User: The target is a carrier domain-containing protein from Actinomycetes, possibly a single domain of it: MQDTKSKTWEAEFEQLWMEVLGVDEVDENDDFFDFGGHSLSALRLSTLIRQELNLAVMFGHVLENPRYADLREIARTAPQDQPAAETEAVS

The starting design is a 92-residue minibinder: SKAEVRRQIRILERIRSTLRNYIKEQRASDVVDAVDFRQLIIQMKKDIAALEAKQEKVKELGIKSEKLKNLIKEAMELFKEIIQILKDKLAN

Backbone model:
């Protein structure tokens, strides 16, 4: 099992961003709302980050940090969203 | 550029599809998440304002694409429709 706070989680984070926006690639300076993001997609992105990555990134975090690199840094420092027992199974 | 206009059209077509699907889902459901709905209404008003700014930029740049202009207008109308649906659900 891979650690969701490793470099592997960054690849998954990138894929969630791309999937939500329907884009094939992302650059560090891409702005979520410039690439088709809006309120519902921001809510969906935060939900997927919590569900898939176990990171406590909320709707408001996406709204306040729309630049890809900024949101990734929020996710990097975010606390875990899941109970510790599930985290131990992943590590 | 022509490529940028095509990119914006694709983005807006995806937004239209997402908003239409959400409308269908909300009309089929009686579930009310009051916290999310209130936050969505606030943010959707900002989404509309951003589309209004895009509409003005299209005029300013002299972009002639009727498809782009119509997609912007349609997206604004869909967000307004969703806001009303959510407000109606919150009132019940």
């Amino acid at each position: 099992m891979q650690d969701t706070k490793s470099k592997t989680w960054e690849a998954e984070f990138e894929q969630l961003w791309m999937e939500v926006l329907g884009v094939d690639e992302v650059d560090e300076n891409d702005d979520f709302f410039d690439f088709g993001g809006h309120s519902l997609s921001a809510l969906r992105l935060s939900t997927l980050i919590r569900q898939e990555l176990n990171l406590a990134v909320m709707f408001g975090h996406v709204l306040e940090n729309p630049r890809y690199a900024d949101l990734r840094e929020i996710a990097r420092t975010a606390p875990q969203d899941q109970p510790a027992a599930e985290t131990e199974a992943v590590s | 550029s022509k490529a940028e206009v095509r990119r914006q059209i694709r983005i807006l077509e995806r937004i239209r599809s997402t908003l239409r699907n959400y409308i269908k889902e909300q009309r089929a459901s009686d579930v009310v998440d009051a916290v999310d709905f209130r936050q969505l209404i606030i943010q959707m008003k900002k989404d509309i304002a951003a589309l209004e700014a895009k509409q003005e930029k299209v005029k300013e740049l002299g972009i002639k694409s009727e498809k782009l202009k119509n997609l912007i207008k349609e997206a604004m109308e869909l967000f307004k429709e969703i806001i009303q649906i959510l407000k109606d659900k919150l009132a019940n």

Where do the two meet?

Reply: Binder helix 1 lies along target E19 to L21, F35, G36, H38 and L40. Helix 2 covers target H38, S39 and a hydrophobic patch of L40, L43, F59 and L63, while helix 3 reaches target H38. All structures and outcomes here come from computational predictions assessed at the interface, not from measurements.

User: Does the Q8A variant bind the target more tightly than the starting design?

Reply: Yes, it is predicted to bind more tightly. Neither glutamine nor alanine at this helix 1 position holds a steady contact with the target, so the contacts don't explain the gain. Alanine may help by favoring the helix. This design becomes the parent sequence, the one the next edit builds on.

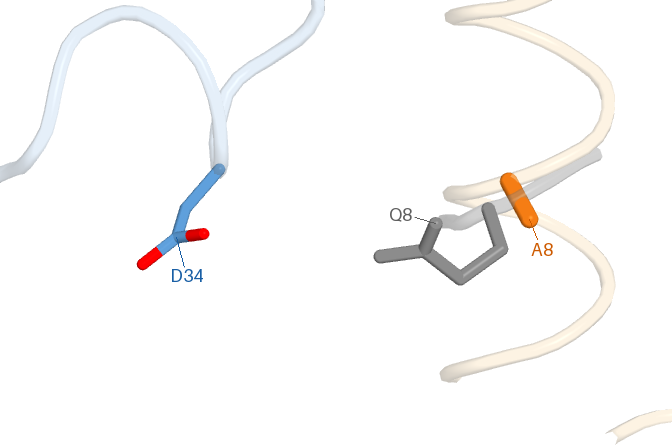
Q8A near target D34, with the old side chain in gray, the new one in orange and the target in blue. Each close-up shows one of several predicted models, with close polar atoms joined by dashes; the discussion ignores those that don't recur across predictions.

User: Can D36F be regarded as beneficial for engaging the target?

Reply: No, it is predicted to be highly detrimental. Binder D36, on helix 2, only grazes target L43 and F59, and with phenylalanine the binder cannot be placed reliably. The ring may be too bulky for this edge of the patch. The parent sequence keeps D36.

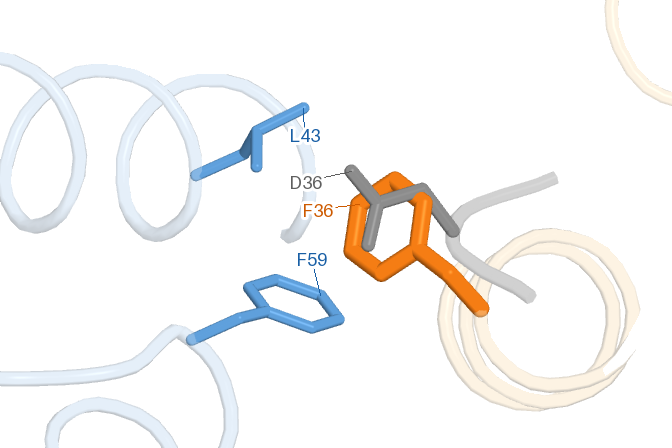
D36F with target L43 and F59.

User: True or false: T18Q weakens binding to the target.

Reply: False, predicted binding becomes stronger. On helix 1, threonine hardly reaches target H38, whereas the longer glutamine hydrogen-bonds to it, which probably accounts for the gain. Binder R14 also gains a bond to the target L21 backbone and binder I15 a contact with target G36, though binder L19 loses target L40. T18Q is carried forward.

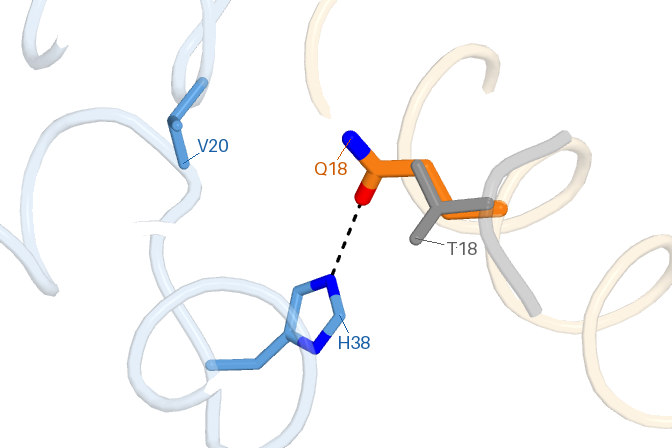
T18Q with target V20 and H38.

User: How does Q43N fare against the parent sequence?

Reply: It fares far worse in the prediction. Binder Q43, on helix 2, rests against target L63, and the asparagine design finds no dependable binding position. The amide is retained but the side chain is one carbon shorter, suggesting that reach matters. Q43 stays.

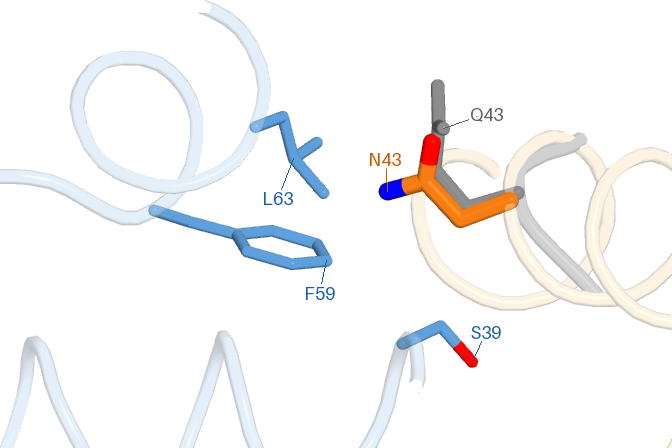
Q43N laid onto the parent sequence's pose, with target S39, F59 and L63.

User: Is binding better after Y22M, or not?

Reply: It is not; predicted binding is much worse. The ring of binder Y22, on helix 1, lies against target L40, and with methionine the arrangement of the complex is uncertain. A flexible chain probably cannot replace that broad, rigid surface, so the edit is dropped.

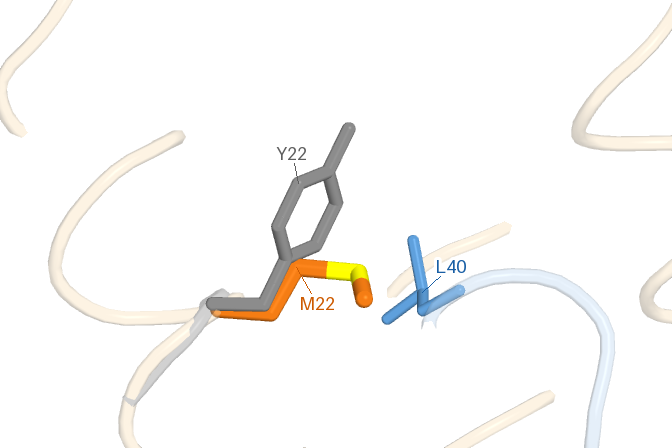
Y22M laid onto the parent sequence's pose, with target L40.

User: Tell me whether L40Y in the binder affects binding.

Reply: It seems to: modelled binding weakens sharply. Binder L40, on helix 2, nestles among target S39, L40, L43 and F59. Tyrosine keeps only target L43, and binder R14 stops packing against target L21. The larger, more polar side chain apparently fits poorly and shifts the binder. Leucine remains.

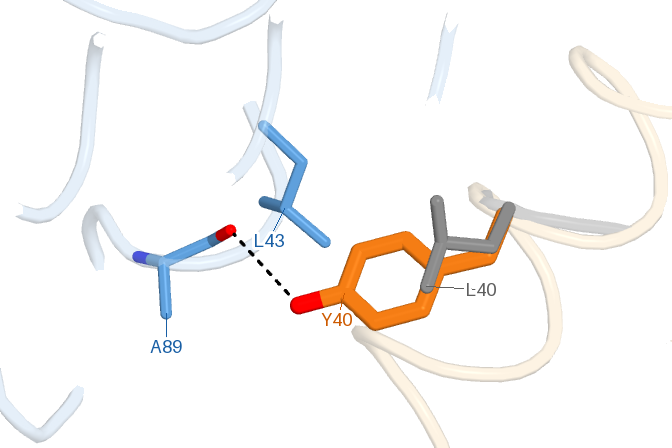
Binder L40Y with target L43 and A89, the old binder laid onto the new pose.

User: Does the D47T design bind more tightly than the parent sequence?

Reply: No, binding is expected to be far weaker. Binder D47, on helix 2, sits against target H38 and S39 and hydrogen-bonds to both the backbone and side chain of that serine. The threonine design has no trustworthy placement, plausibly because a single hydroxyl cannot reproduce the carboxylate's bonds. D47 is retained.

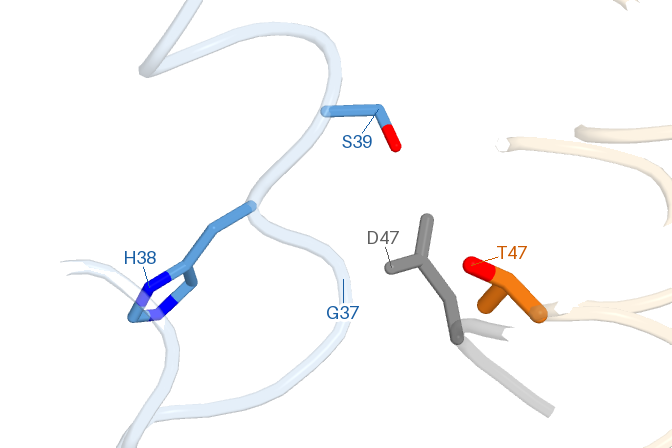
D47T with target G37, H38 and S39.

User: Can M44I be counted as beneficial?

Reply: Yes, it is predicted to be beneficial. Methionine on helix 2 packs against target L40, while isoleucine only brushes target S39 and L40. The backbone of binder Q43 gains a hydrogen bond to target S39, although binder R14 loses one to the target E19 backbone. The shorter hydrophobic side chain may let helix 2 settle closer. M44I joins the parent sequence.

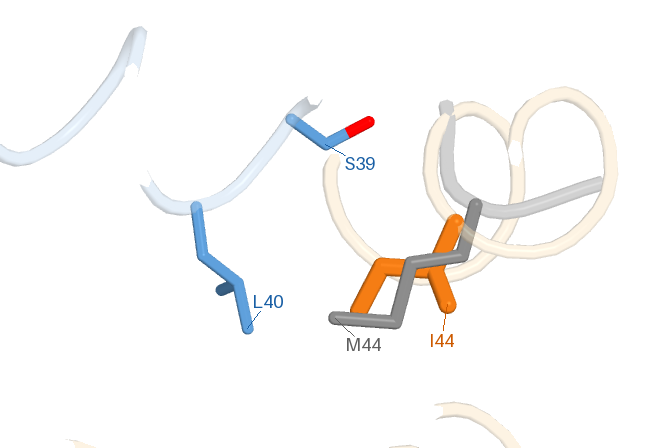
M44I with target S39 and L40.

User: True or false: D36L makes this a weaker binder.

Reply: False; its computed binding barely shifts. Binder D36 has no lasting target contact in the parent sequence. Leucine reaches target L43 and F59, but binder Q43 loses its own contact with F59, so gain and loss may cancel. The edit is not kept.

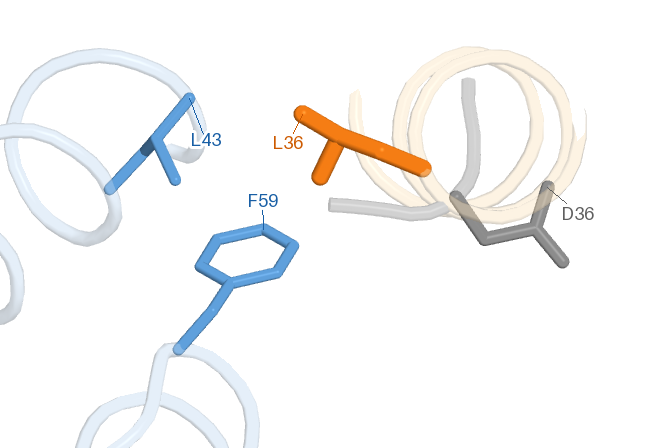
D36L with target L43 and F59.

User: Briefly, how does L19R compare with the parent sequence?

Reply: It is predicted to fare much worse. Binder L19, on helix 1, lies against target L40 in the current parent sequence, whereas arginine merely skims target H38 and L40. Binder F79 picks up target L40, but binder D47 stops packing against target H38. A long, charged side chain probably suits this hydrophobic spot poorly. L19 stays.

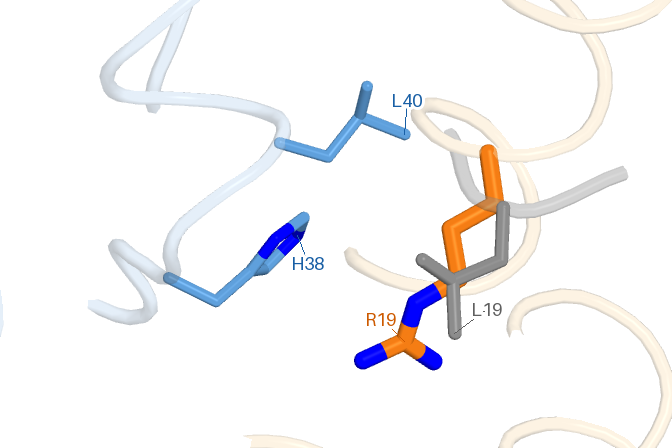
L19R with target H38 and L40.

User: Is binding better after L40D in the binder, or not?

Reply: No, it is predicted to be far worse. The binder's leucine touches target S39, L40 and F59, and aspartate leaves no convincing model of the complex. Burying a charge against this largely nonpolar surface is likely costly, and the parent sequence is unchanged.

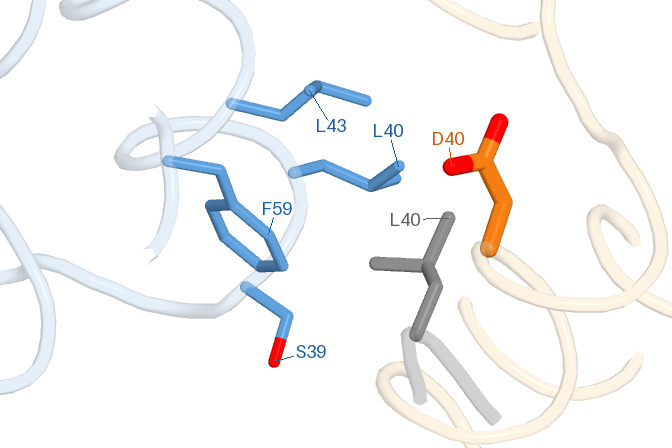
Binder L40D with target S39, L40, L43 and F59.

User: Tell me whether I44H changes how the binder holds the target.

Reply: It seems to: predicted binding weakens greatly. Binder I44 lightly touches target S39 and L40, and with histidine the binder's position is unresolved. A polar ring may be hard to accommodate where helix 2 approaches the target. I44 is kept.

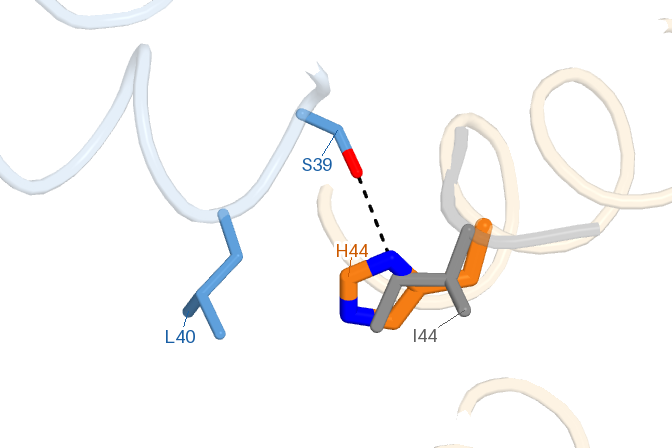
I44H with target S39 and L40.

User: Does the Q43T design bind more tightly than the parent sequence?

Reply: No, computed binding is much weaker. Binder Q43 now packs against target F59 and L63 while its backbone bonds to target S39. Threonine yields no reliable binding arrangement. Like asparagine, it is probably too short to reach across the patch, so glutamine stays.

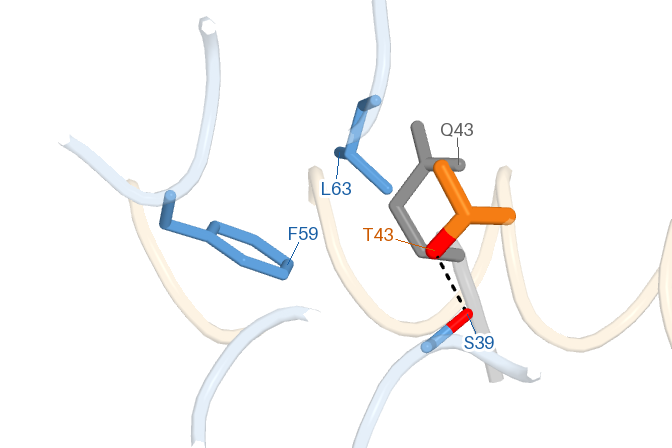
Q43T with target S39, F59 and L63.

User: Can I15T be regarded as helpful for engaging the target?

Reply: Yes, it is predicted to help. Isoleucine on helix 1 touches target G36 and H38, and threonine keeps only H38. Elsewhere, binder R7 gains a hydrogen bond to the target D34 backbone, binder I11 meets target G36, and binder F79 meets target L40. The smaller side chain may let the surrounding surface fit more closely. I15T is carried forward.

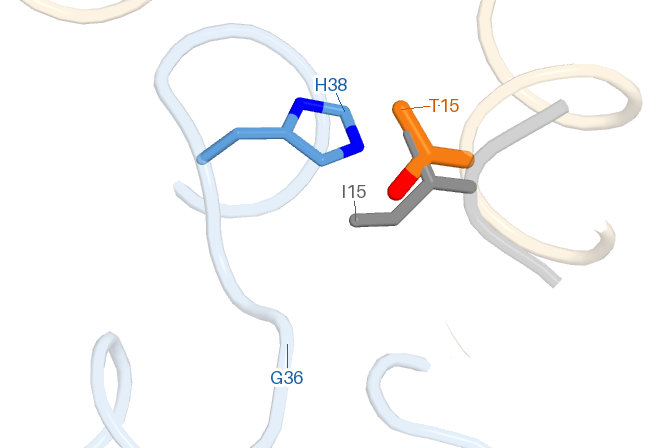
I15T with target G36 and H38.

User: True or false: on this new parent sequence, binder L40Y weakens binding.

Reply: True, predicted binding becomes weaker, though the drop is smaller than before. Leucine contacts target S39, L40 and F59, while tyrosine contacts target L43 and F59, and binder F79 loses target L40. The ring again seems unable to sit where leucine does, and the edit is dropped.

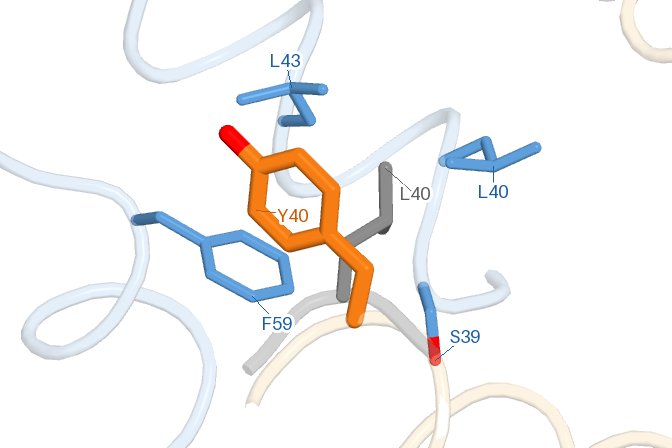
Binder L40Y with target S39, L40, L43 and F59.

User: In short, how does R14F fare beside the parent sequence?

Reply: It fares about equally in the prediction. Binder R14, on helix 1, lies against target L21 and G22 and hydrogen-bonds to the L21 backbone. Phenylalanine keeps the packing without the bond, so either the bond adds little or the ring compensates. The parent sequence keeps R14.

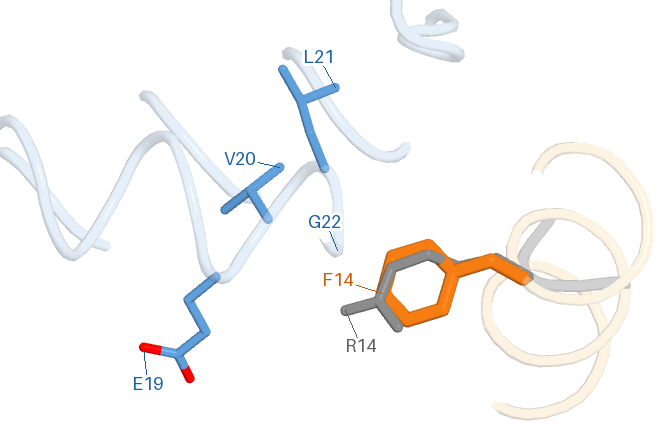
R14F with target E19, V20, L21 and G22.

User: Is binding better after Q18V, or not?

Reply: It is not; modelled binding is far worse. Binder Q18 hydrogen-bonds to target H38 and the target V20 backbone, and the valine design cannot be positioned with confidence. Valine is short, like the earlier threonine, and its side chain cannot hydrogen-bond, suggesting a need for both length and a polar tip. Q18 remains.

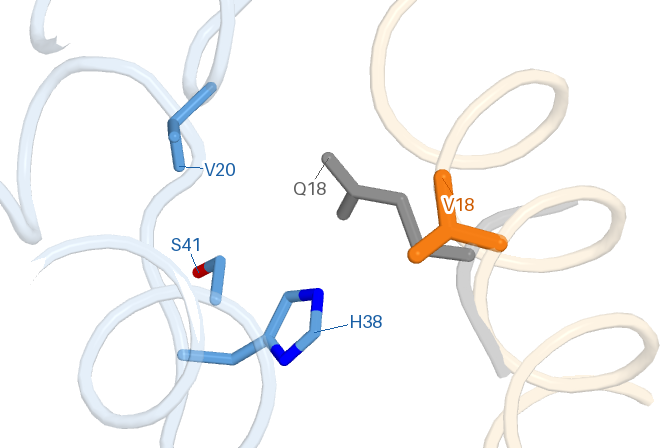
Q18V laid onto the parent sequence's pose, with target V20, H38 and S41.

User: Tell me whether L40F in the binder affects binding.

Reply: It seems to: predicted binding falls steeply. Phenylalanine keeps leucine's contacts with target S39, L40 and F59 and adds L43, so the contacts don't explain the loss. Taken with tyrosine, it suggests that an aromatic ring has an unsuitable shape here. Leucine stays.

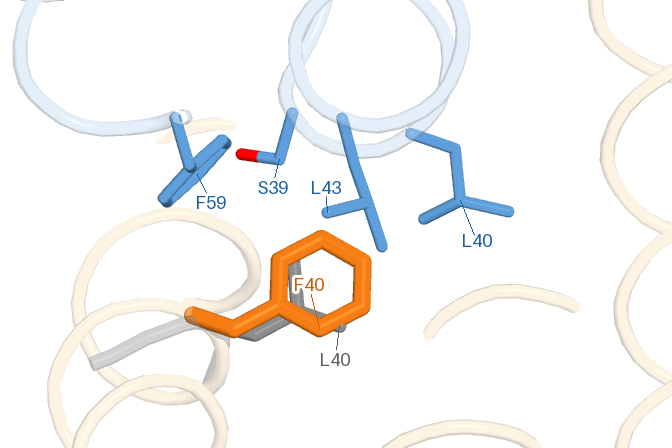
Binder L40F with target S39, L40, L43 and F59.

User: Does the I44Q design bind more tightly than the parent sequence?

Reply: No, binding is predicted to be far weaker. Binder I44 now packs against target L40 and bonds through its backbone to target S39, while glutamine only grazes both. Binder Q43 trades its backbone bond to target S39 for packing, binder R14 loses its bond to target L21, and binder F79 loses target L40. As with histidine, polarity here seems to unsettle the interface. The edit is not kept.

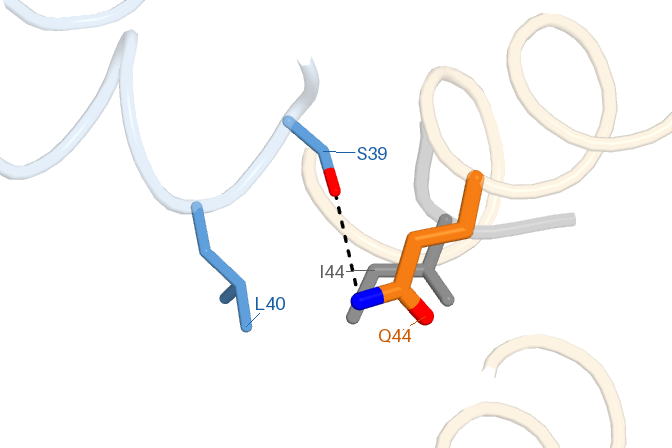
I44Q with target S39 and L40.

User: Which design comes out best overall?

Reply: The one carrying Q8A+I15T+T18Q+M44I. It is predicted to bind far better than the starting design, and its interface is modelled with confidence. Its sequence is: SKAEVRRAIRILERTRSQLRNYIKEQRASDVVDAVDFRQLIIQIKKDIAALEAKQEKVKELGIKSEKLKNLIKEAMELFKEIIQILKDKLAN

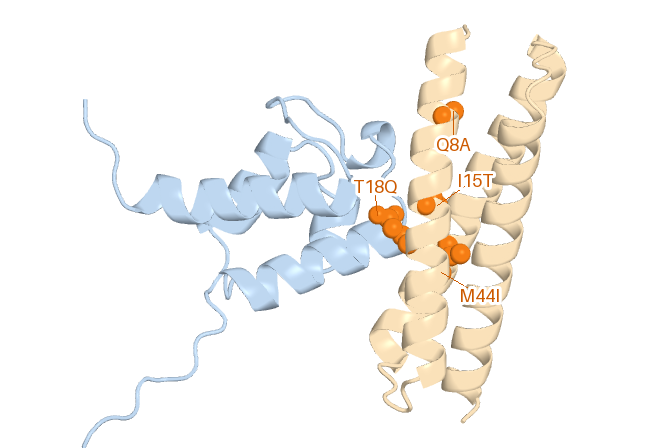
The whole final complex, with the target in pale blue, the binder in pale orange and the side chains of Q8A+I15T+T18Q+M44I as orange spheres.

User: What does this target want from a binder?

Reply: The predictions favor hydrogen bonds around target H38 and S39, next to closely fitted hydrophobic packing. The bonds come from a long polar side chain at binder Q18, a carboxylate at binder D47, and the binder backbone at positions 43 and 44. Target L40, F59 and L63 are covered by aliphatic side chains at binder L19, L40 and I44, an aromatic ring at Y22 and the full length of Q43, with help from F79 and I82 on helix 3.

On binder helix 1, the smaller A8 and T15 are favored, probably for indirect reasons. Binder position 14 accepts arginine or phenylalanine, and position 36 tolerates leucine but not phenylalanine.

In the binder, the predictions disfavor shortening Q18 or Q43, swapping Y22 for methionine or D47 for threonine, and placing charged or polar side chains at 19, 40 or 44. They also disfavor aromatic rings at binder position 40, even one that touches more of the target.